User: How can an antibody grip a patch where greasy side chains lie among charged ones? The target is the ribonuclease P protein component from a Flavobacteriaceae bacterium.

Target: MLTEKTTFMKPLKKNSKRVFILKKNSSFNKLFSTGKSFHSGDIVLKSFVNDNELNMIRFGFAVVKNPHFNAVKKNRIKRLLKEAVIKKIDFINESFSSGDYIIAFRGSPATDSEYIFKNVFSVLKKVVLSK

Starting Fv: VH: EVQLQESGPSLVKPSQTLSLTCSVTGDSIRRRPSSWIRKFPGNKLEYMGYIFLANYTYYHPSLKSRISITRDTSKNQHYLQLSSVTTEDTATYYCANTPPEYWGEGTLVTVSA VL: DIVLTQSPATLSVTPGDSVSLSCRASQSLYDYLHWYQQKSHESPRLLIKYASESMSGIPSRFSGSGSGTDFTLSINSVETEDFGMYFCQQSESEPLTFGGGTKLEIK

Structure prediction before any mutation:
């Protein structure tokens, strides 16, 4: 049943009306293991189109386990992944089907932002081209 | 049923701009990106580019300085402009959605002095 | 640029034969490989998307397989209507590229 009265759907970007944060929960972990995969370089996107969630798009961000990561490095990469998606929010809002999406990074913690932005957009385009 | 139809000149002189229109019926061009593909003599296909909503385009690098793909969603049309054409641009031009599932009939464009 | 090499360039068969058309990529595509048929005087038709996903309305005798760099379009029991050109196309990396095609012709 409803367990979190204070939980508010957090927009990915201020004033976004249909693009939200996907909270890490059991659905997140299941989506990561069973979702349709899209690849570009060290970026993987998992998707689950959900007709039951009318006009809502949710994005989650993850870093694949790697001994070269610590918490600081993970948070940097997650922030860059989120920024990459925010830079393309109009593209997503207009072009994506409603559902849940996870962008995961499987590369070096030293990867620069330009590489991440390029490959995140590449994988976003692949989702739309696959529709 | 989704249908796409190319229209425009069949003969263009070198150095001119080739302009083609794709008219779409049976679906909205807002639903999927819009593409242009051409087929050269000898059966070689080239993916020229595509346009997403929100003003994002992709162009083949060899065409990037000469190509423009645009759309008018109120007319349900998308357009190709290719400037500074040469005889090497002679081809059958197709419009399509993405992945190219629905293709236009194709229009042969000859570039000749 | 990803190069797609289709082989053979021409495949001569008798109706009823089963055939396989090859598309080999210069780098991994995962499953971002699509197959098209183009008959004389027609536009291309998408047969298979994402290596093995058959499009609606495509005869069951067509199937796709492979991943990574090696992909196959199989036609079980070729019919006379199947003769024409077959192209593979990749959508893994820009620029998007097509293979050179395989001509399927009557023996």
């Amino acid at each position: 049943m409803l367990t979190e009265k204070t939980t508010f759907m957090k927009p990915l970007k201020k004033n976004s009306k249909r693009v939200f944060i996907l909270k890490k929960n059991s659905s997140f972990n299941k989506l990561f293991s069973t979702g349709k995969s899209f690849h570009s370089g060290d970026i993987v996107l998992k998707s689950f189109v959900n007709d039951n969630e009318l006009n809502m798009i949710r994005f989650g961000f993850a870093v694949v386990k790697n001994p070269h990561f610590n918490a600081v490095k993970k948070n940097r990469i997650k922030r860059l992944l989120k920024e990459a998606v925010i830079k393309k929010i109009d593209f997503i809002n207009e072009s994506f089907s409603s559902g849940d999406y996870i962008i995961a990074f499987r590369g070096s913690p030293a990867t620069d932002s330009e590489y991440i932005f390029k490959n995140v957009f590449s994988v976003l385009k692949k989702v739309v081209l696959s529709k | 049923e989704v249908q796409l139809q190319e229209s425009g000149p069949s003969l263009v002189k070198p150095s001119q701009t080739l302009s083609l229109t794709c008219s779409v019926t049976g679906d909205s061009i807002r639903r999927r990106p819009s593409s242009w593909i051409r087929k050269f003599p000898g059966n070689k296909l080239e993916y020229m580019g595509y346009i997403f909503l929100a003003n994002y385009t992709y162009y083949h690098p060899s065409l990037k300085s000469r190509i423009s793909i645009t759309r008018d969603t109120s007319k349900n049309q998308h357009y190709l402009q290719l400037s500074s054409v040469t005889t090497e641009d002679t081809a059958t031009y197709y419009c399509a959605n993405t992945p190219p599932e629905y293709w236009g009939e194709g229009t042969l464009v000859t570039v000749s002095a | 640029d990803i190069v797609l090499t289709q082989s053979p360039a021409t495949l001569s068969v008798t109706p009823g034969d089963s055939v396989s058309l090859s598309c080999r990529a210069s780098q991994s595509l995962y499953d971002y490989l699509h197959w098209y048929q183009q008959k004389s005087h027609e536009s291309p038709r998408l047969l298979i998307k994402y290596a093995s996903e058959s499009m609606s309305g495509i005869p069951s005798r067509f199937s796709g397989s492979g991943s990574g760099t090696d992909f196959t379009l199989s036609i079980n029991s070729v019919e006379t209507e199947d003769f024409g050109m077959y192209f593979c196309q990749q959508s893994e990396s820009e620029p998007l590229t097509f293979g050179g095609g395989t001509k399927l012709e009557i023996k």

Reply: It has to cover the nonpolar surface while leaving each charge water or a partner. Here VH covers the target's helical Phe91, Val128 and Leu129, while VL glutamates pair with target Lys125 and Lys126. Numbering is sequential along each chain. All structures and outcomes here are computed, not measured. Each step modifies the template, the best design so far.

User: What comes of VL tyrosine 30 to glycine with VL serine 91 to aspartate?

Reply: The pair is predicted to bind far more weakly, with no reliable pose. Glycine removes a ring that rests on target His39 and hydrogen-bonds to target Arg106. VL Ser91 only grazes target Lys126, but either replacement could be responsible.

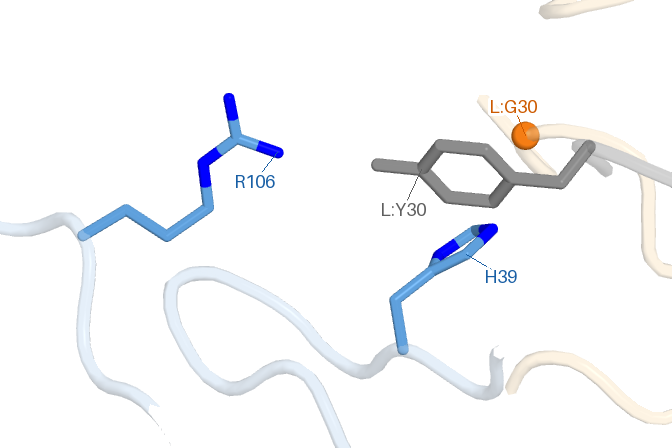
VL tyrosine 30 to glycine, old side chain gray and new orange, with target His39 and Arg106 in blue. In every panel, a dashed line is a polar contact in that particular model; the text goes by what most predictions agree on, which may be fewer bonds.

User: And VH proline 99 to tyrosine?

Reply: Predicted binding is much weaker. This CDR-H3 proline brushes target Leu129 and Lys131; the variant's placement is uncertain, so contacts offer no explanation.

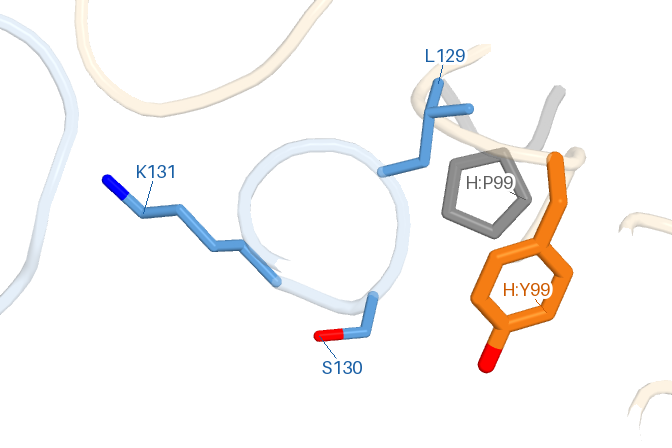
VH proline 99 to tyrosine, near target Leu129, Ser130 and Lys131.

User: VH tyrosine 50 to tryptophan with VH phenylalanine 52 to methionine?

Reply: This design is predicted to bind more weakly. Both original CDR-H2 rings touch target Leu129, and VH Phe52 also meets target Phe91, Lys125 and Val128. Reshaping both may spoil that fit, though no dependable pose emerges.

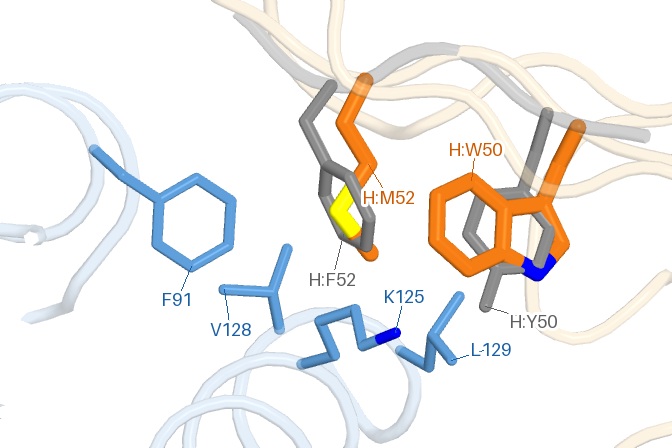
The VH 50 and 52 replacements, with target Phe91, Lys125, Val128 and Leu129.

User: VH alanine 54 to arginine with VH proline 99 to serine?

Reply: Expected binding falls steeply, leaving the pose unresolved. Arginine may be too long and polar where alanine meets target Phe91, or losing proline may loosen CDR-H3.

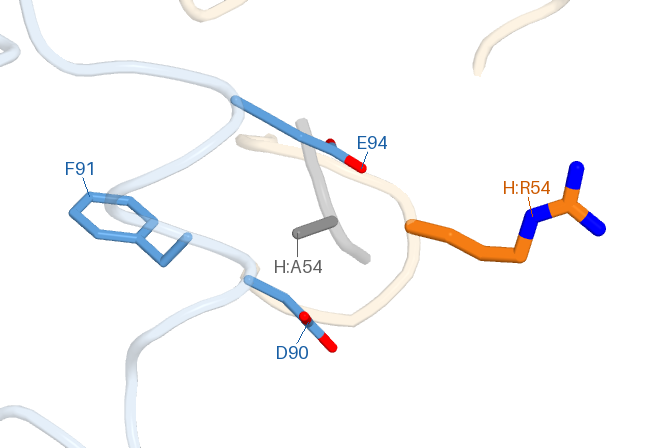
VH alanine 54 to arginine, overlaid on the earlier pose beside target Asp90, Phe91 and Glu94.

User: What about VL glutamate 53 to tyrosine?

Reply: It is predicted to bind far more weakly and cannot be placed reliably. The CDR-L2 glutamate's faint contact with target Lys36 hardly explains that.

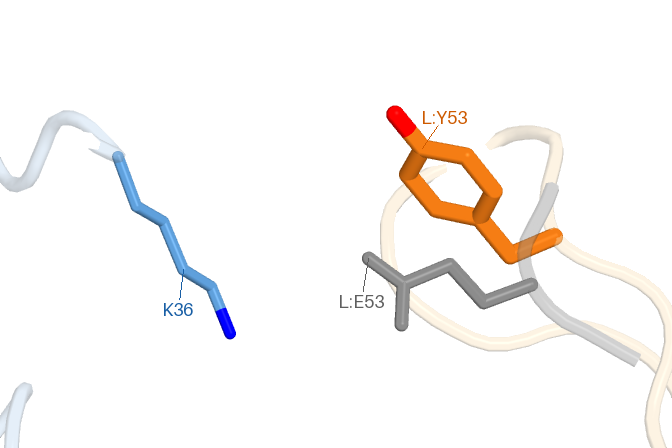
VL glutamate 53 to tyrosine, beside target Lys36.

User: VH leucine 53 to glycine?

Reply: This is predicted to bind more tightly and becomes the template. Leucine presses on target Glu94, whereas glycine just skims target Glu94 and Ser95, perhaps relieving crowding beside a charged group. VH Tyr56 takes over contact with target Lys125 from VH Phe52, which also leaves target Leu129.

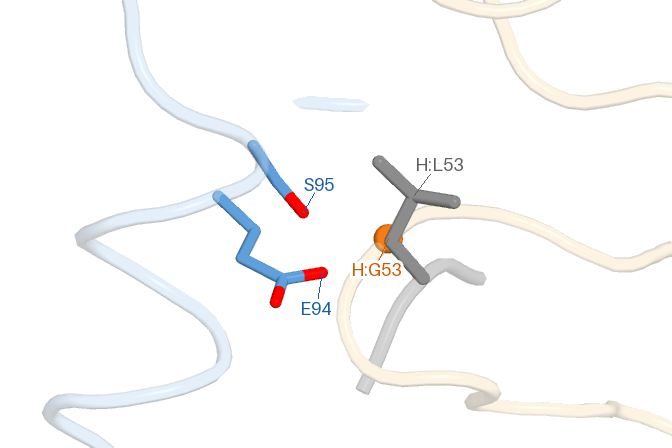
VH leucine 53 to glycine, beside target Glu94 and Ser95.

User: VH proline 33 to isoleucine?

Reply: Much weaker binding is predicted. The CDR-H1 proline lies against target Val128 and Leu129. Isoleucine is also nonpolar but may fit poorly or alter the loop; no trustworthy pose settles it.

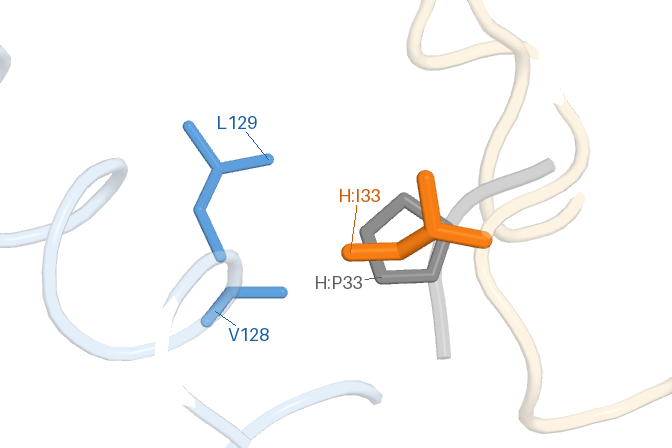
VH proline 33 to isoleucine, with target Val128 and Leu129.

User: VH tyrosine 50 to threonine with VH phenylalanine 52 to isoleucine?

Reply: The variant is predicted to bind far more weakly. Between them, the rings cover target Phe91, Ser95, Val128 and Leu129. Shorter, branched side chains probably cover less, although their placement is uncertain.

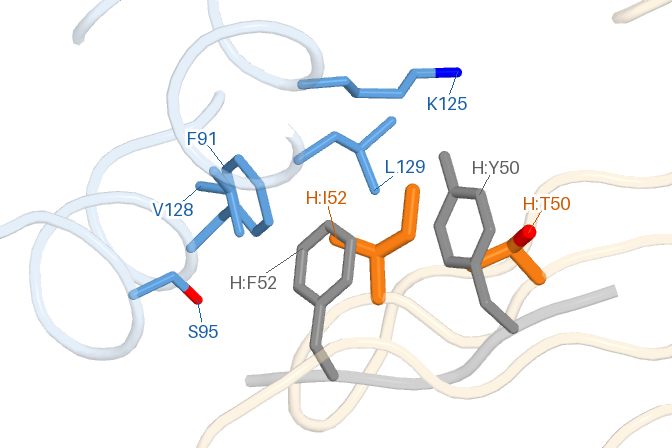
The VH 50 and 52 replacements, with target Phe91, Ser95, Val128 and Leu129.

User: How does VH proline 33 to valine fare?

Reply: It is predicted to bind more weakly. Valine keeps target Leu129 but loses target Val128, and VH Arg31 comes near target Arg18, where like charges may repel.

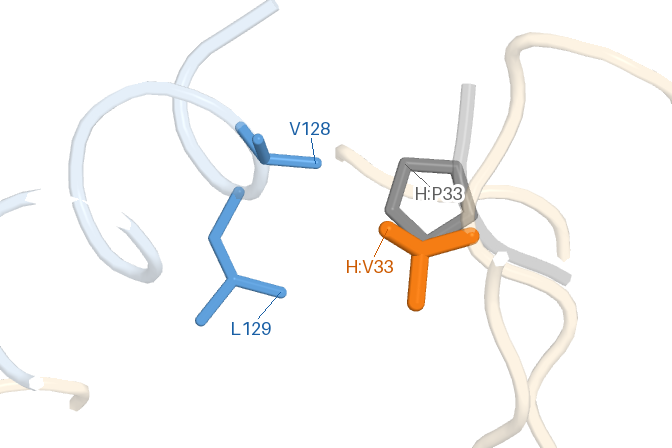
VH proline 33 to valine, with target Val128 and Leu129.

User: VH tyrosine 50 to aspartate with VH threonine 98 to aspartate?

Reply: Predicted binding drops sharply, and no clear pose remains. Both original residues touch target Leu129, and the threonine hydrogen-bonds to its backbone. Burying carboxylates against a leucine is probably costly, since they must shed water.

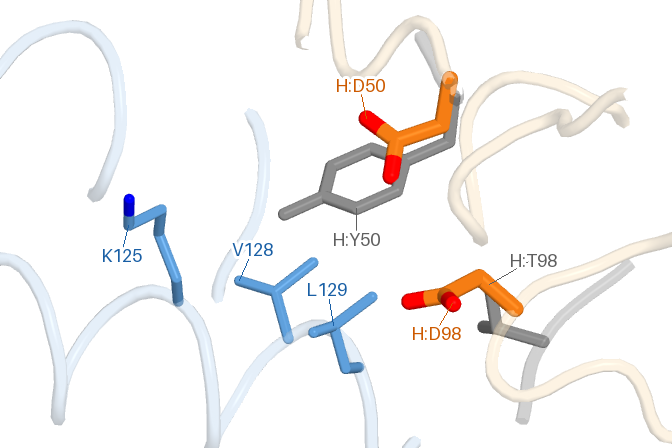
The VH 50 and 98 replacements, overlaid on the earlier pose near target Lys125, Val128 and Leu129.

User: VH proline 33 to valine with VH phenylalanine 52 to methionine?

Reply: This combination is predicted to bind more tightly, and both replacements enter the template. Valine now touches both target Val128 and Leu129. Methionine keeps target Phe91 and Val128 and trades target Ser95 for Leu129, while VH Ala54 replaces VH Tyr56 against target Phe91. Valine alone fares worse, as does methionine with VH Trp50, so the flexible methionine's benefit seems to depend on its neighbours.

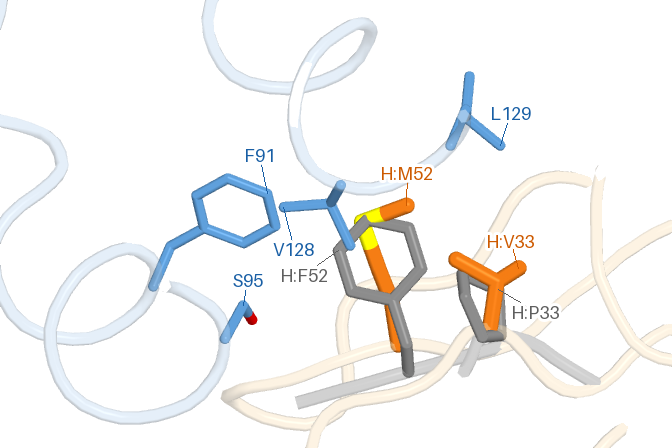
The VH 33 and 52 replacements, with target Phe91, Ser95, Val128 and Leu129.

User: VH arginine 31 to tyrosine with VH glycine 53 to threonine?

Reply: Binding is predicted to weaken. The like-charge approach to target Arg18 disappears, both new residues touch target Glu94, and threonine hydrogen-bonds to target Ser95, as glycine's backbone does. However, VH Ala54 leaves target Phe91 and VH Thr98 stops packing against target Leu129. Those losses may outweigh the gains, even a new salt bridge to target Lys131.

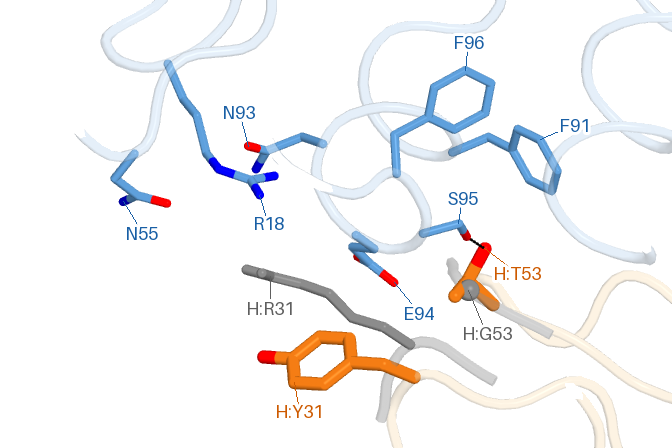
The VH 31 and 53 replacements, with target Arg18, Phe91, Glu94 and Ser95.

User: What if a step takes VH glycine 53 to leucine?

Reply: That reversal is predicted to bind far more weakly. Leucine meets target Glu94 again, but backbone hydrogen bonds to target Glu94 and Ser95 vanish, along with some packing on target Phe91 and Leu129. Bulk apparently displaces the loop, and a new salt bridge from VH Arg30 to target Glu94 does not compensate.

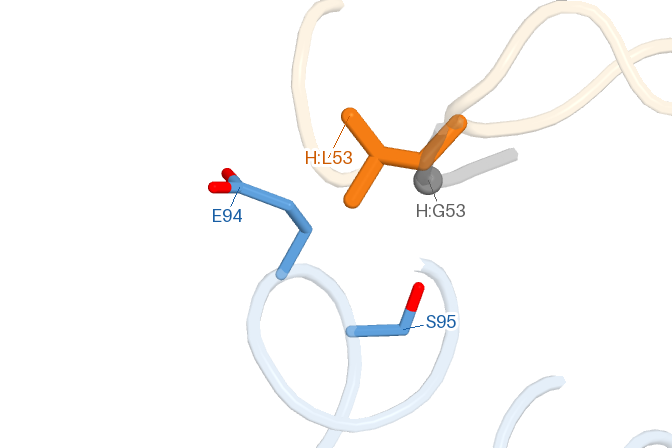
VH glycine 53 to leucine, beside target Glu94 and Ser95.

User: VL tyrosine 32 to phenylalanine with VL glutamate 94 to tyrosine?

Reply: The prediction is much weaker binding, without a credible pose. One replacement removes the hydroxyl bonded to the backbone of target His39, the other the charge paired with target Lys125. Their effects cannot be separated.

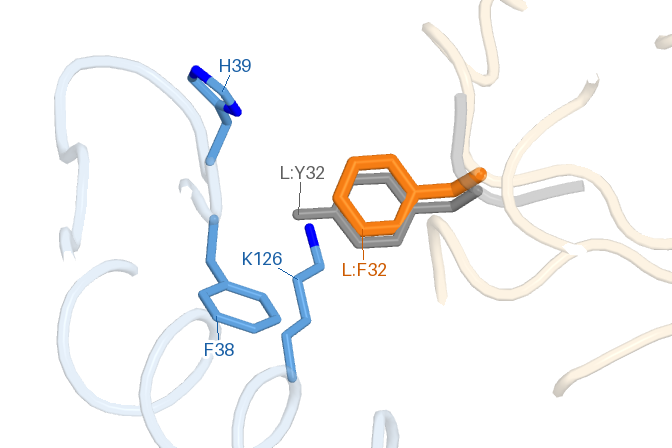
VL tyrosine 32 to phenylalanine, overlaid on the earlier pose with target Phe38, His39 and Lys126.

User: VH glycine 53 to phenylalanine with VH asparagine 55 to aspartate?

Reply: This is predicted to bind far more weakly. VH Asn55 has no stable target contact, while a ring could crowd glycine's place beside target Ser95. With two replacements and an uncertain pose, that remains an inference.

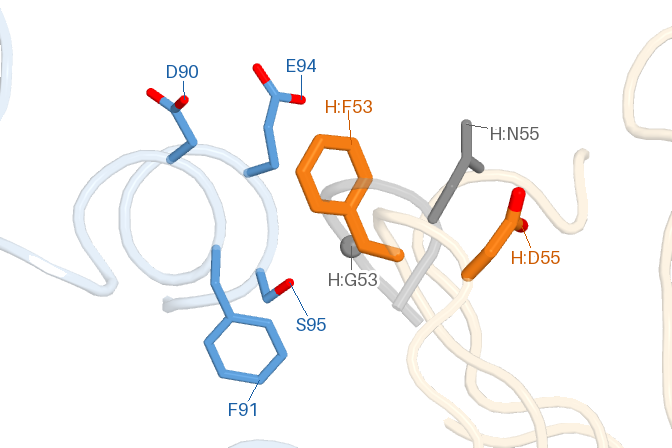
The VH 53 and 55 replacements, with target Asp90, Phe91, Glu94 and Ser95.

User: VH proline 99 to aspartate?

Reply: It is predicted to bind about as tightly, so the template stays. Aspartate only grazes target Ser130, where proline sits snugly, and other packing on target Leu129 and Ser130 is lost. New contacts from VH Glu101, VL His34 and VL Tyr36 to target Lys131 may offset this.

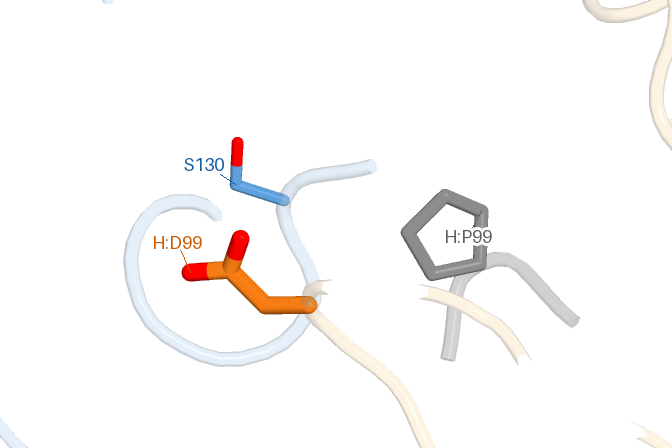
VH proline 99 to aspartate beside target Ser130, with the old binder overlaid on the new pose.

User: VL glutamate 92 to aspartate with VL leucine 96 to phenylalanine?

Reply: The pair is predicted to bind more tightly and joins the template. Aspartate preserves the salt bridge and backbone hydrogen bond to target Lys126. Phenylalanine reaches target Leu129, whereas leucine makes no lasting contact, and framework VH Arg71 gains a salt bridge to target Glu94. The ring plausibly extends the nonpolar cover, though neither CDR-L3 replacement is tested alone.

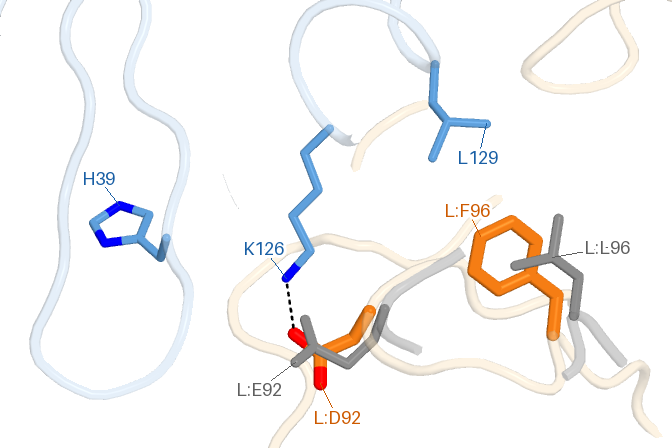
The VL 92 and 96 replacements, with target His39, Lys126 and Leu129.

User: Which design leads overall?

Reply: The one carrying VH Val33, Met52 and Gly53 with VL Asp92 and Phe96. It is predicted to bind far more tightly than the start, with moderate confidence in its interface.

Final Fv: VH: EVQLQESGPSLVKPSQTLSLTCSVTGDSIRRRVSSWIRKFPGNKLEYMGYIMGANYTYYHPSLKSRISITRDTSKNQHYLQLSSVTTEDTATYYCANTPPEYWGEGTLVTVSA VL: DIVLTQSPATLSVTPGDSVSLSCRASQSLYDYLHWYQQKSHESPRLLIKYASESMSGIPSRFSGSGSGTDFTLSINSVETEDFGMYFCQQSDSEPFTFGGGTKLEIK

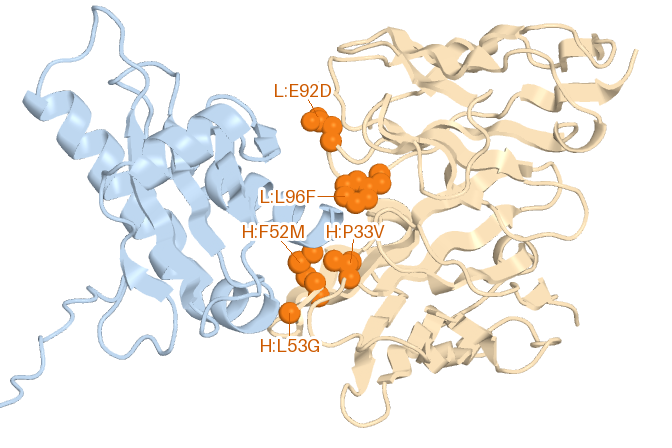
The final complex, target pale blue and binder pale orange, with changed side chains as orange spheres.

User: What does this target want from a binder?

Reply: The predictions favor closely fitted nonpolar cover over target Phe91, Val128 and Leu129, supplied by VH Val33 and Met52 together, VH Tyr50, Ala54 and Thr98, and VL Phe96. They favor glycine at VH 53, where the loop backbone bonds to target Glu94 and Ser95. Around that core, acidic VL Asp92 and Glu94 pair with target Lys126 and Lys125, and VL Tyr30 and Tyr32 hydrogen-bond to target Arg106 and His39.

They argue against bulk at VH 53 or 99 and, from paired replacements only, against shrinking VH Tyr50, putting charge against the nonpolar patch, or stripping VL of its polar partners for the target.